Interviewer: What is the target, and where does the binder sit?

Designer: It is a DUF2067 domain-containing protein from Sulfolobaceae, possibly just one domain of it. An 81-residue minibinder pairs its last strand with an exposed target strand, flanked by helices. All structures are computed, and every change in binding reflects how a structure prediction model scores the variant's interface, not a measurement.

Interviewer: The target sequence is MIRLITKFGSKERDEDILVVVDDIKEVFKALREIVIINESLDLHVIDYNTFLRLLKEDPFYVNVLINGEHVINAMKIDNMNEIIEEAISKAKQLVDKECREGKNGISLAYYYLISRGIFPRNRHEVKEILGKDKGDDFSFICTAVDFNVVKLLSPA

The binder starts as MKTLDLTVDEEGKIKLDSDDFEVLEDDGNTLTFRDKDSGDVYTVTVTKDGDRQTVELYDNDGDEKARIEVRRKLKLRIIFD

Predicted complex (target, then binder):
């Protein structure tokens, strides 16, 4: 059974599509139903049980589930509030990890916003919220984490 | 959990990046690869018609498993198990 077909990401030339199926044999059936004529395709295909695990490990997939333009949605999730809370907590850990690893790209920006309870629809909305009109360097996020600590220690 | 990353660039060149699959043959527009766990063999073929590319996946018996049509390029990530 196809559990989810959803479009996510920006309105630019690339089509970003996530497909969730019950098992690997259904992947091929889902792929035969997808025809993208006028765009490049960035296609993610995941079996249902793996997707449920990824929802716990990577807030990106929680964001796609929340914000995607669902063509087919047969997901039945009874604990969505818990999944969202866990995604926020996990995003905080991923911000710290990416900062320690010296990463400064769009994934850091996504995880930072999610860690604050904001689930941006695409990279355009990320840049709109953060005010970065030029370039993709989000290293100020790692300084902002440090400023939060300094702010707590500063007389206010 | 197994991951297969397959890309087809604008010229029809196929690239596979995976720890769980190994490339057996690479003939430009056709790539044959094996699932390291099951031993199953698959073939990806790319056909170009203008700026439209048709990417077809076949199993070891020659049965078509997938067909994807894109204008320029394909990035495909399959995550399963």
């Amino acid at each position: 059974m196809i559990r989810l077909i959803t479009k996510f990401g920006s309105k630019e030339r690339d089509e970003d599509i996530l497909v969730v199926v019950d098992d690997i044999k259904e992947v091929f059936k889902a792929l035969r139903e997808i025809v993208i004529i006028n765009e490049s395709l960035d296609l993610h295909v995941i079996d249902y049980n793996t997707f449920l695990r990824l929802l716990k490990e990577d807030p990106f997939y929680v964001n796609v589930l929340i914000n995607g333009e669902h063509v087919i949605n047969a997901m039945k999730i009874d604990n969505m509030n818990e999944i969202i809370e866990e995604a926020i907590s996990k995003a905080k850990q991923l911000v710290d990890k990416e900062c320690r690893e010296g990463k400064n790209g769009i994934s850091l920006a996504y995880y930072y916003l999610i860690s604050r309870g904001i689930f941006p629809r695409n990279r355009h909305e990320v840049k709109e919220i953060l005010g970065k009109d030029k370039g993709d360097d989000f290293s100020f996020i790692c300084t902002a984490v440090d400023f939060n600590v300094v702010k707590l220690l500063s007389p206010a | 959990m197994k991951t297969l990353d397959l890309t087809v660039d604008e010229e029809g060149k196929i690239k596979l990046d995976s720890d769980d699959f190994e490339v057996l043959e690479d003939d430009g527009n056709t790539l044959t690869f094996r699932d390291k766990d099951s031993g199953d063999v698959y073939t990806v073929t790319v056909t170009k018609d203008g700026d439209r590319q048709t990417v077809e996946l076949y199993d070891n018996d020659g049965d078509e498993k997938a067909r994807i049509e894109v204008r320029r390029k394909l990035k495909l990530r399959i995550i399963f198990d």

What does the first step, R52Y/A66V/L76V/I78E, do?

Designer: It is predicted to be very harmful, and the binder can no longer be placed reliably. Its Ala66, Leu76 and Ile78 originally touch the target's Leu31, Leu43 and Val27, while Arg52 has no steady partner. Putting glutamate into that hydrophobic patch is a plausible cause, though the mutations aren't separated.

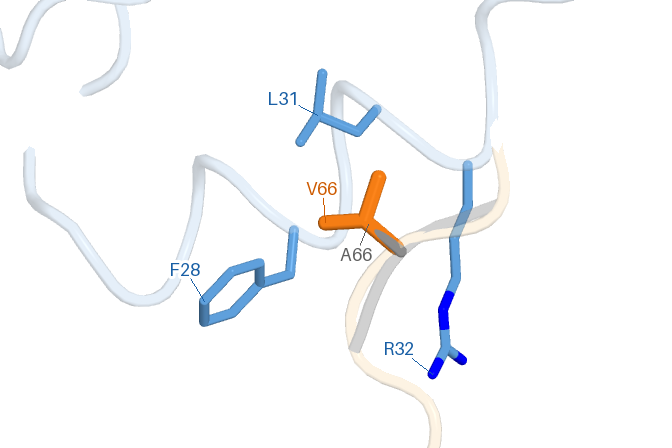
A66V, laid onto the earlier pose near Phe28, Leu31 and Arg32, with the old side chain gray, the new orange and target residues blue. Throughout, dashed lines are the polar contacts of just the one model drawn; the text goes by what most predictions agree on, which may be fewer bonds.

Interviewer: What about F80W?

Designer: The score hardly moves, so the starting design stays. Tryptophan rests against the target's Ile24 and Asp47 just as phenylalanine does, suggesting room for a larger ring but little reward.

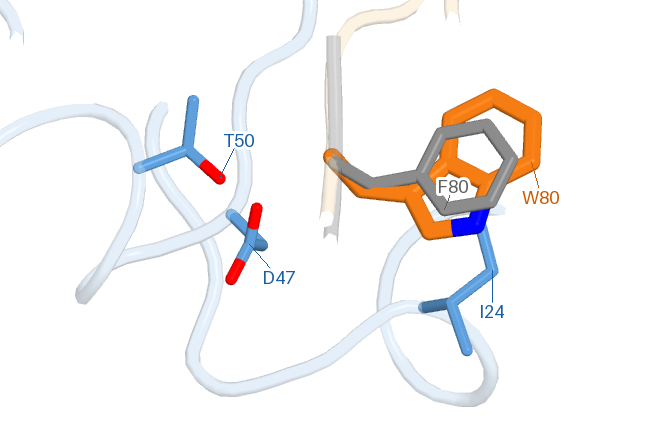
F80W with the target's Ile24, Asp47 and Thr50.

Interviewer: And R72Q?

Designer: It is predicted to be harmless, but no improvement, and isn't kept. Glutamine removes a positive charge near the target's Arg13 and hydrogen-bonds to its Glu39, while binder Arg71 loses contact with target Asn38.

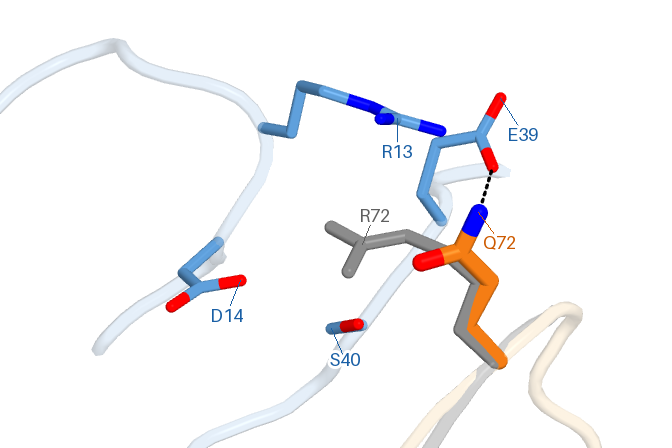
R72Q with the target's Arg13, Asp14, Glu39 and Ser40.

Interviewer: How does M1R/K73R fare?

Designer: It is superior by the score and becomes the best design so far. Met1 lies against the target's Thr50, Arg53 and Leu54. Arginine keeps the Leu54 contact and forms a salt bridge with target Glu57, despite Arg53's like charge nearby. Position 73 keeps the same contacts, so the bridge is the likelier explanation, though it isn't isolated.

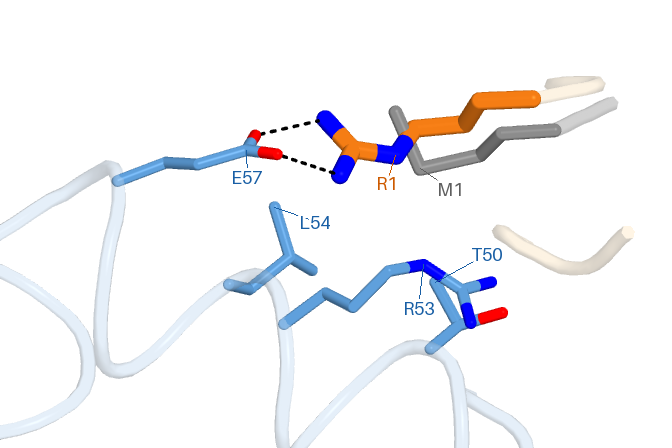
M1R with the target's Thr50, Arg53, Leu54 and Glu57.

Interviewer: What follows from D27K/K65T/K75F/F80Y?

Designer: This variant is predicted to bind better, and all four mutations carry forward. Binder position 65 trades contact with target Phe28 for a backbone hydrogen bond to Arg32. Phe75 preserves the strand pairing, Tyr80 touches the target's Ile24 and Asp47, and position 27 still has no steady partner. No single mutation can take the credit.

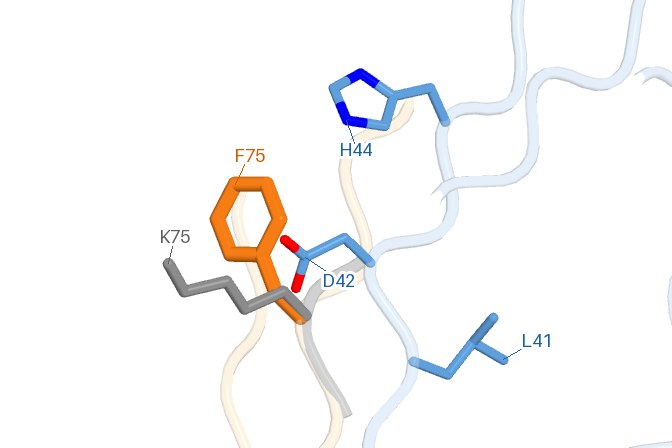
K75F with the target's Leu41, Asp42 and His44.

Interviewer: And R71F/D81F?

Designer: They are far inferior by the score. The binder's terminal Asp81 gives up a salt bridge with target Arg53, and the ring's contacts with Thr50 and Arg53 apparently don't compensate. In the binder's loop, Phe71 loses Arg71's backbone pairing with target Glu39.

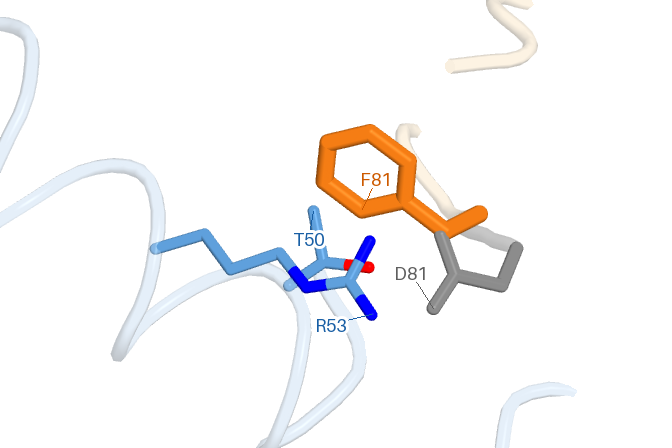
D81F with the target's Thr50 and Arg53.

Interviewer: What happens with L57S/R72A?

Designer: Predicted binding is worse. Serine loses leucine's contact with target Phe28, and the binder's Tyr42 and Ala66 also leave that ring. Ala72 keeps its backbone bond to target Glu39, so I suspect the lost hydrophobic cover.

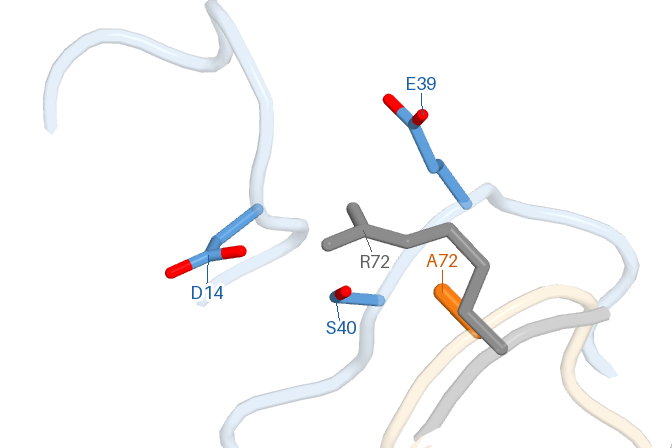
R72A with the target's Asp14, Glu39 and Ser40.

Interviewer: What does D81Y do alone?

Designer: It is predicted to be very harmful. Like phenylalanine, tyrosine touches the target's Thr50 and Arg53 but forfeits the salt bridge. Both rings failing suggests that Arg53 favors a negatively charged partner.

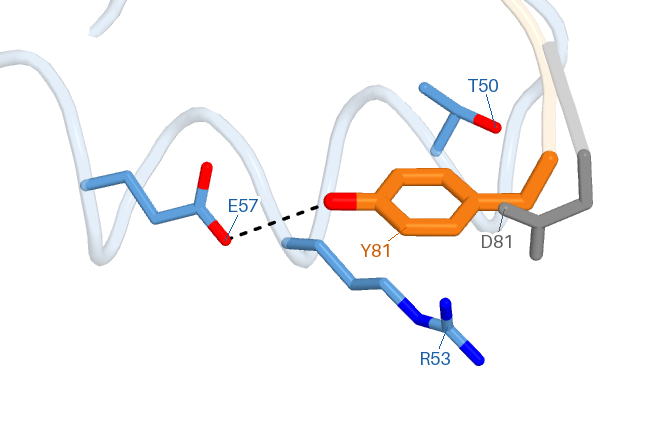
D81Y with the target's Thr50, Arg53 and Glu57.

Interviewer: How about R1V/E69F/R72Q/Y80L?

Designer: The variant is far inferior by the score. Valine cannot replace Arg1's bridge to target Glu57, Gln72 loses the pairing with target Glu39, and Leu80 keeps target Ile24 but not Asp47. Phe69 gains contacts with the target's Ile36 and Ile37, apparently too little to offset these losses.

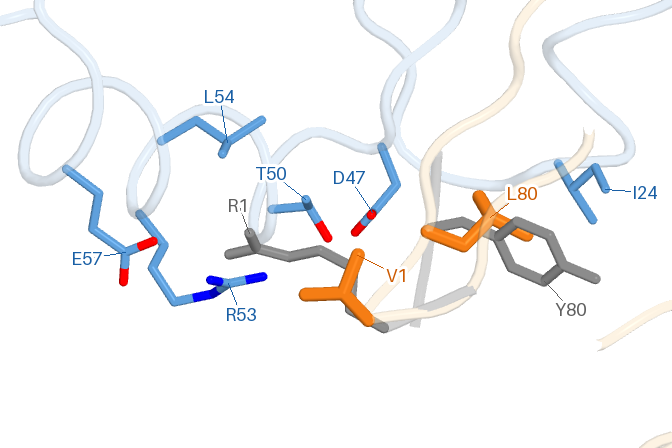
Y80L and R1V with the target's Ile24, Asp47, Thr50, Arg53, Leu54 and Glu57.

Interviewer: And E64S/F75K?

Designer: That pair is predicted to bind worse. Glu64 touches target Phe28 and forms a salt bridge with Arg32, whereas serine offers only a backbone hydrogen bond. Lys75 keeps phenylalanine's contacts, which points toward position 64 without proving it.

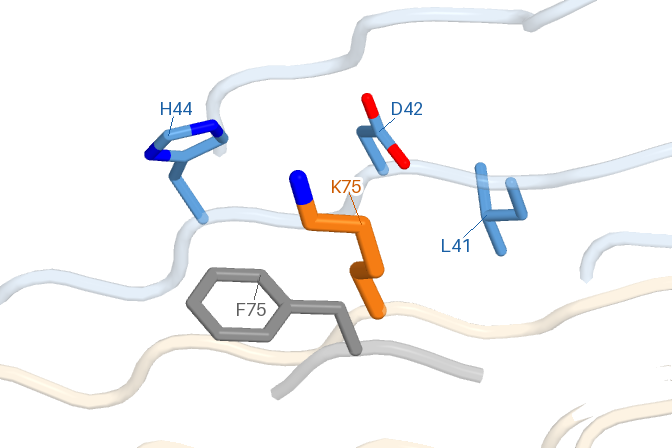
F75K with the target's Leu41, Asp42 and His44.

Interviewer: What comes of R1M/L74H/F75P/R77H?

Designer: It is predicted to be very harmful, with no dependable binding arrangement. Binder positions 75 and 77 normally pair with the backbone of the target's Leu41, Leu43 and Val45. Proline lacks an amide hydrogen and could break that pairing. The variant also removes Arg1's charge and Leu74's hydrophobic side chain beside target Leu41.

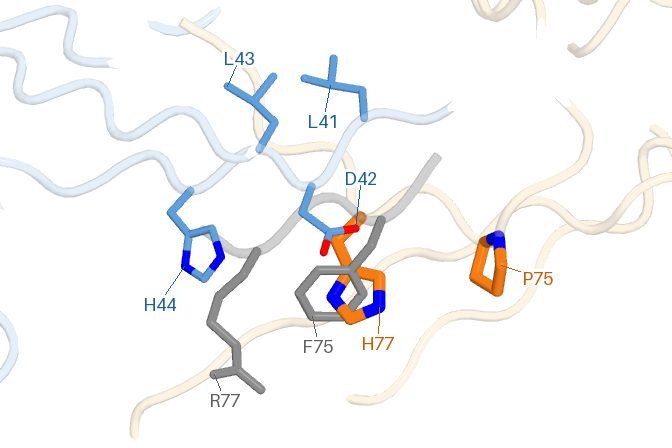
R77H and F75P, laid onto the earlier pose near the target's Leu41, Asp42, Leu43 and His44.

Interviewer: And E64V/A66M/F75R/I79K?

Designer: By the score, it is inferior. Val64 loses the bridge to target Arg32, and positions 64 and 66 both lose target Phe28. Lys79 exchanges contact with target Ile46 for a hydrogen bond to Tyr61, while Arg75 retains its position's contacts. The binder's Arg1 also loses target Glu57, so several causes are possible.

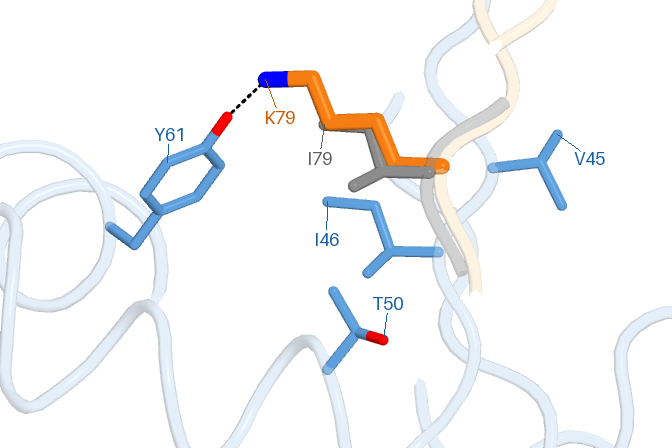
I79K with the target's Val45, Ile46, Thr50 and Tyr61.

Interviewer: What about F75R by itself?

Designer: It is predicted to be helpful and gives the best design so far. Position 75 still pairs with the target's Leu41 and Leu43 and touches Asp42, but a new salt bridge to Asp42 comes from binder Arg77. The benefit may therefore be indirect. It also shows how a useful mutation can hide within a losing combination.

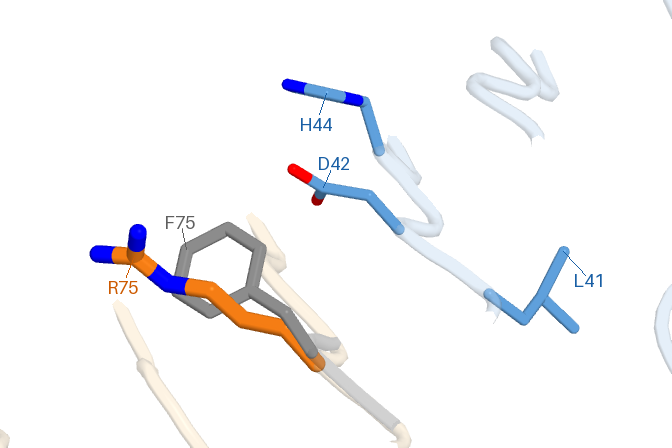
F75R with the target's Leu41, Asp42 and His44.

Interviewer: What does R1H do?

Designer: Predicted binding is much worse. Histidine hydrogen-bonds to target Arg53 but loses Thr50 and the Glu57 bridge. Being shorter and mostly neutral, it is probably a poor partner for that glutamate.

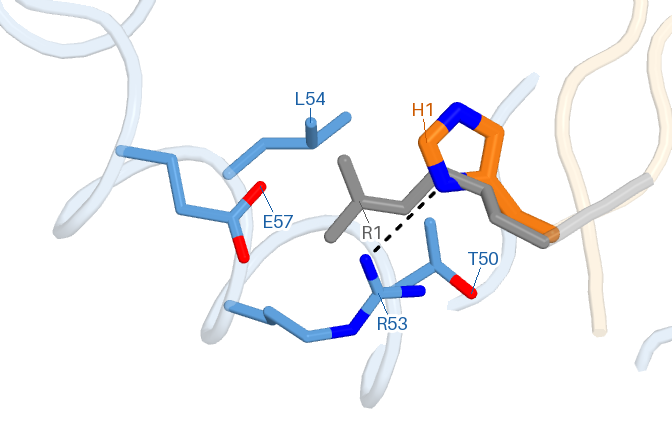
R1H with the target's Thr50, Arg53, Leu54 and Glu57.

Interviewer: And V70Q?

Designer: It is far inferior by the score. Both side chains only graze the target around Asn38 and Glu39, so local contacts explain little. Elsewhere, binder Glu64 loses the target's Phe28 and its Arg32 bridge, perhaps because the strand shifts.

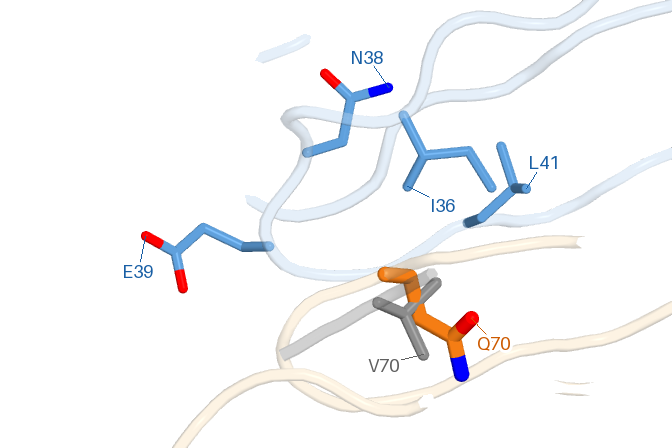
V70Q with the target's Ile36, Asn38, Glu39 and Leu41.

Interviewer: How does L57F/I79L turn out?

Designer: The pair is predicted to be very harmful. Phe57 reaches target Phe28, but the binder's Asp59 and Glu64 lose that ring, possibly through crowding. Leu79 keeps the backbone pairing and touches target Thr50, which binder Arg1 leaves. Either mutation could be responsible.

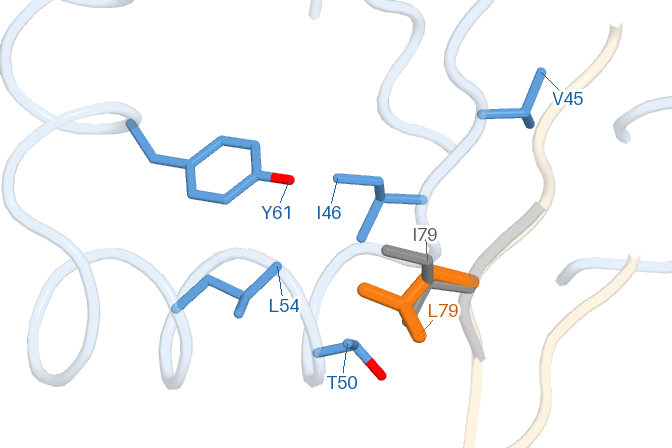
I79L with the target's Val45, Ile46, Thr50, Leu54 and Tyr61.

Interviewer: And R77I?

Designer: It is predicted to bind much worse. Isoleucine keeps the pairing with the target's Leu43 and Val45 and the contact with His44, but cannot form a salt bridge with Asp42. That suggests the charge matters beyond the backbone bonds.

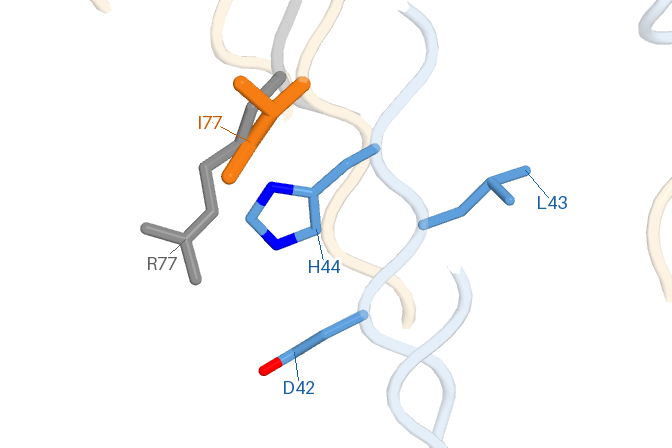
R77I with the target's Asp42, Leu43 and His44.

Interviewer: Which design is best overall?

Designer: The one carrying M1R/D27K/K65T/K73R/K75R/F80Y, which is far superior to the start by the score and has a confidently predicted interface. Its sequence is RKTLDLTVDEEGKIKLDSDDFEVLEDKGNTLTFRDKDSGDVYTVTVTKDGDRQTVELYDNDGDETARIEVRRRLRLRIIYD

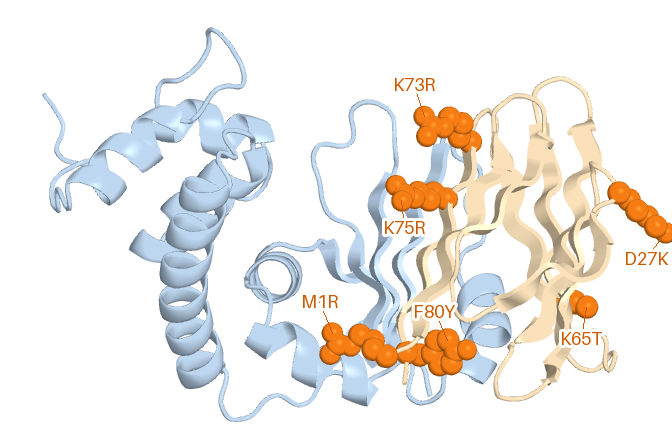
The final complex, with the target pale blue, the binder pale orange and changed side chains as orange spheres.

Interviewer: So what does this target want from a binder?

Designer: The predictions favor an unbroken strand, with binder positions 71 to 79 pairing along the target from Asn38 to Asp47. On the hydrophobic face, they favor Leu74, Leu76 and Ile78 against the target's Leu41, Leu43, Val45 and Ile24, an aromatic residue at 80, and retained cover over the target's Phe28 and Leu31.

Around that core they favor complementary charges: binder Arg1 for target Glu57, Glu64 for Arg32, Arg77 for Asp42 and Asp81 for Arg53, with arginine also preferred to phenylalanine at 75. They disfavor replacing those salt bridges with neutral side chains, and glutamine at 70. Less certainly, because these changes come in combinations, they argue against proline in the pairing strand, charge on its hydrophobic face, and a much smaller or bulkier residue in place of Leu57.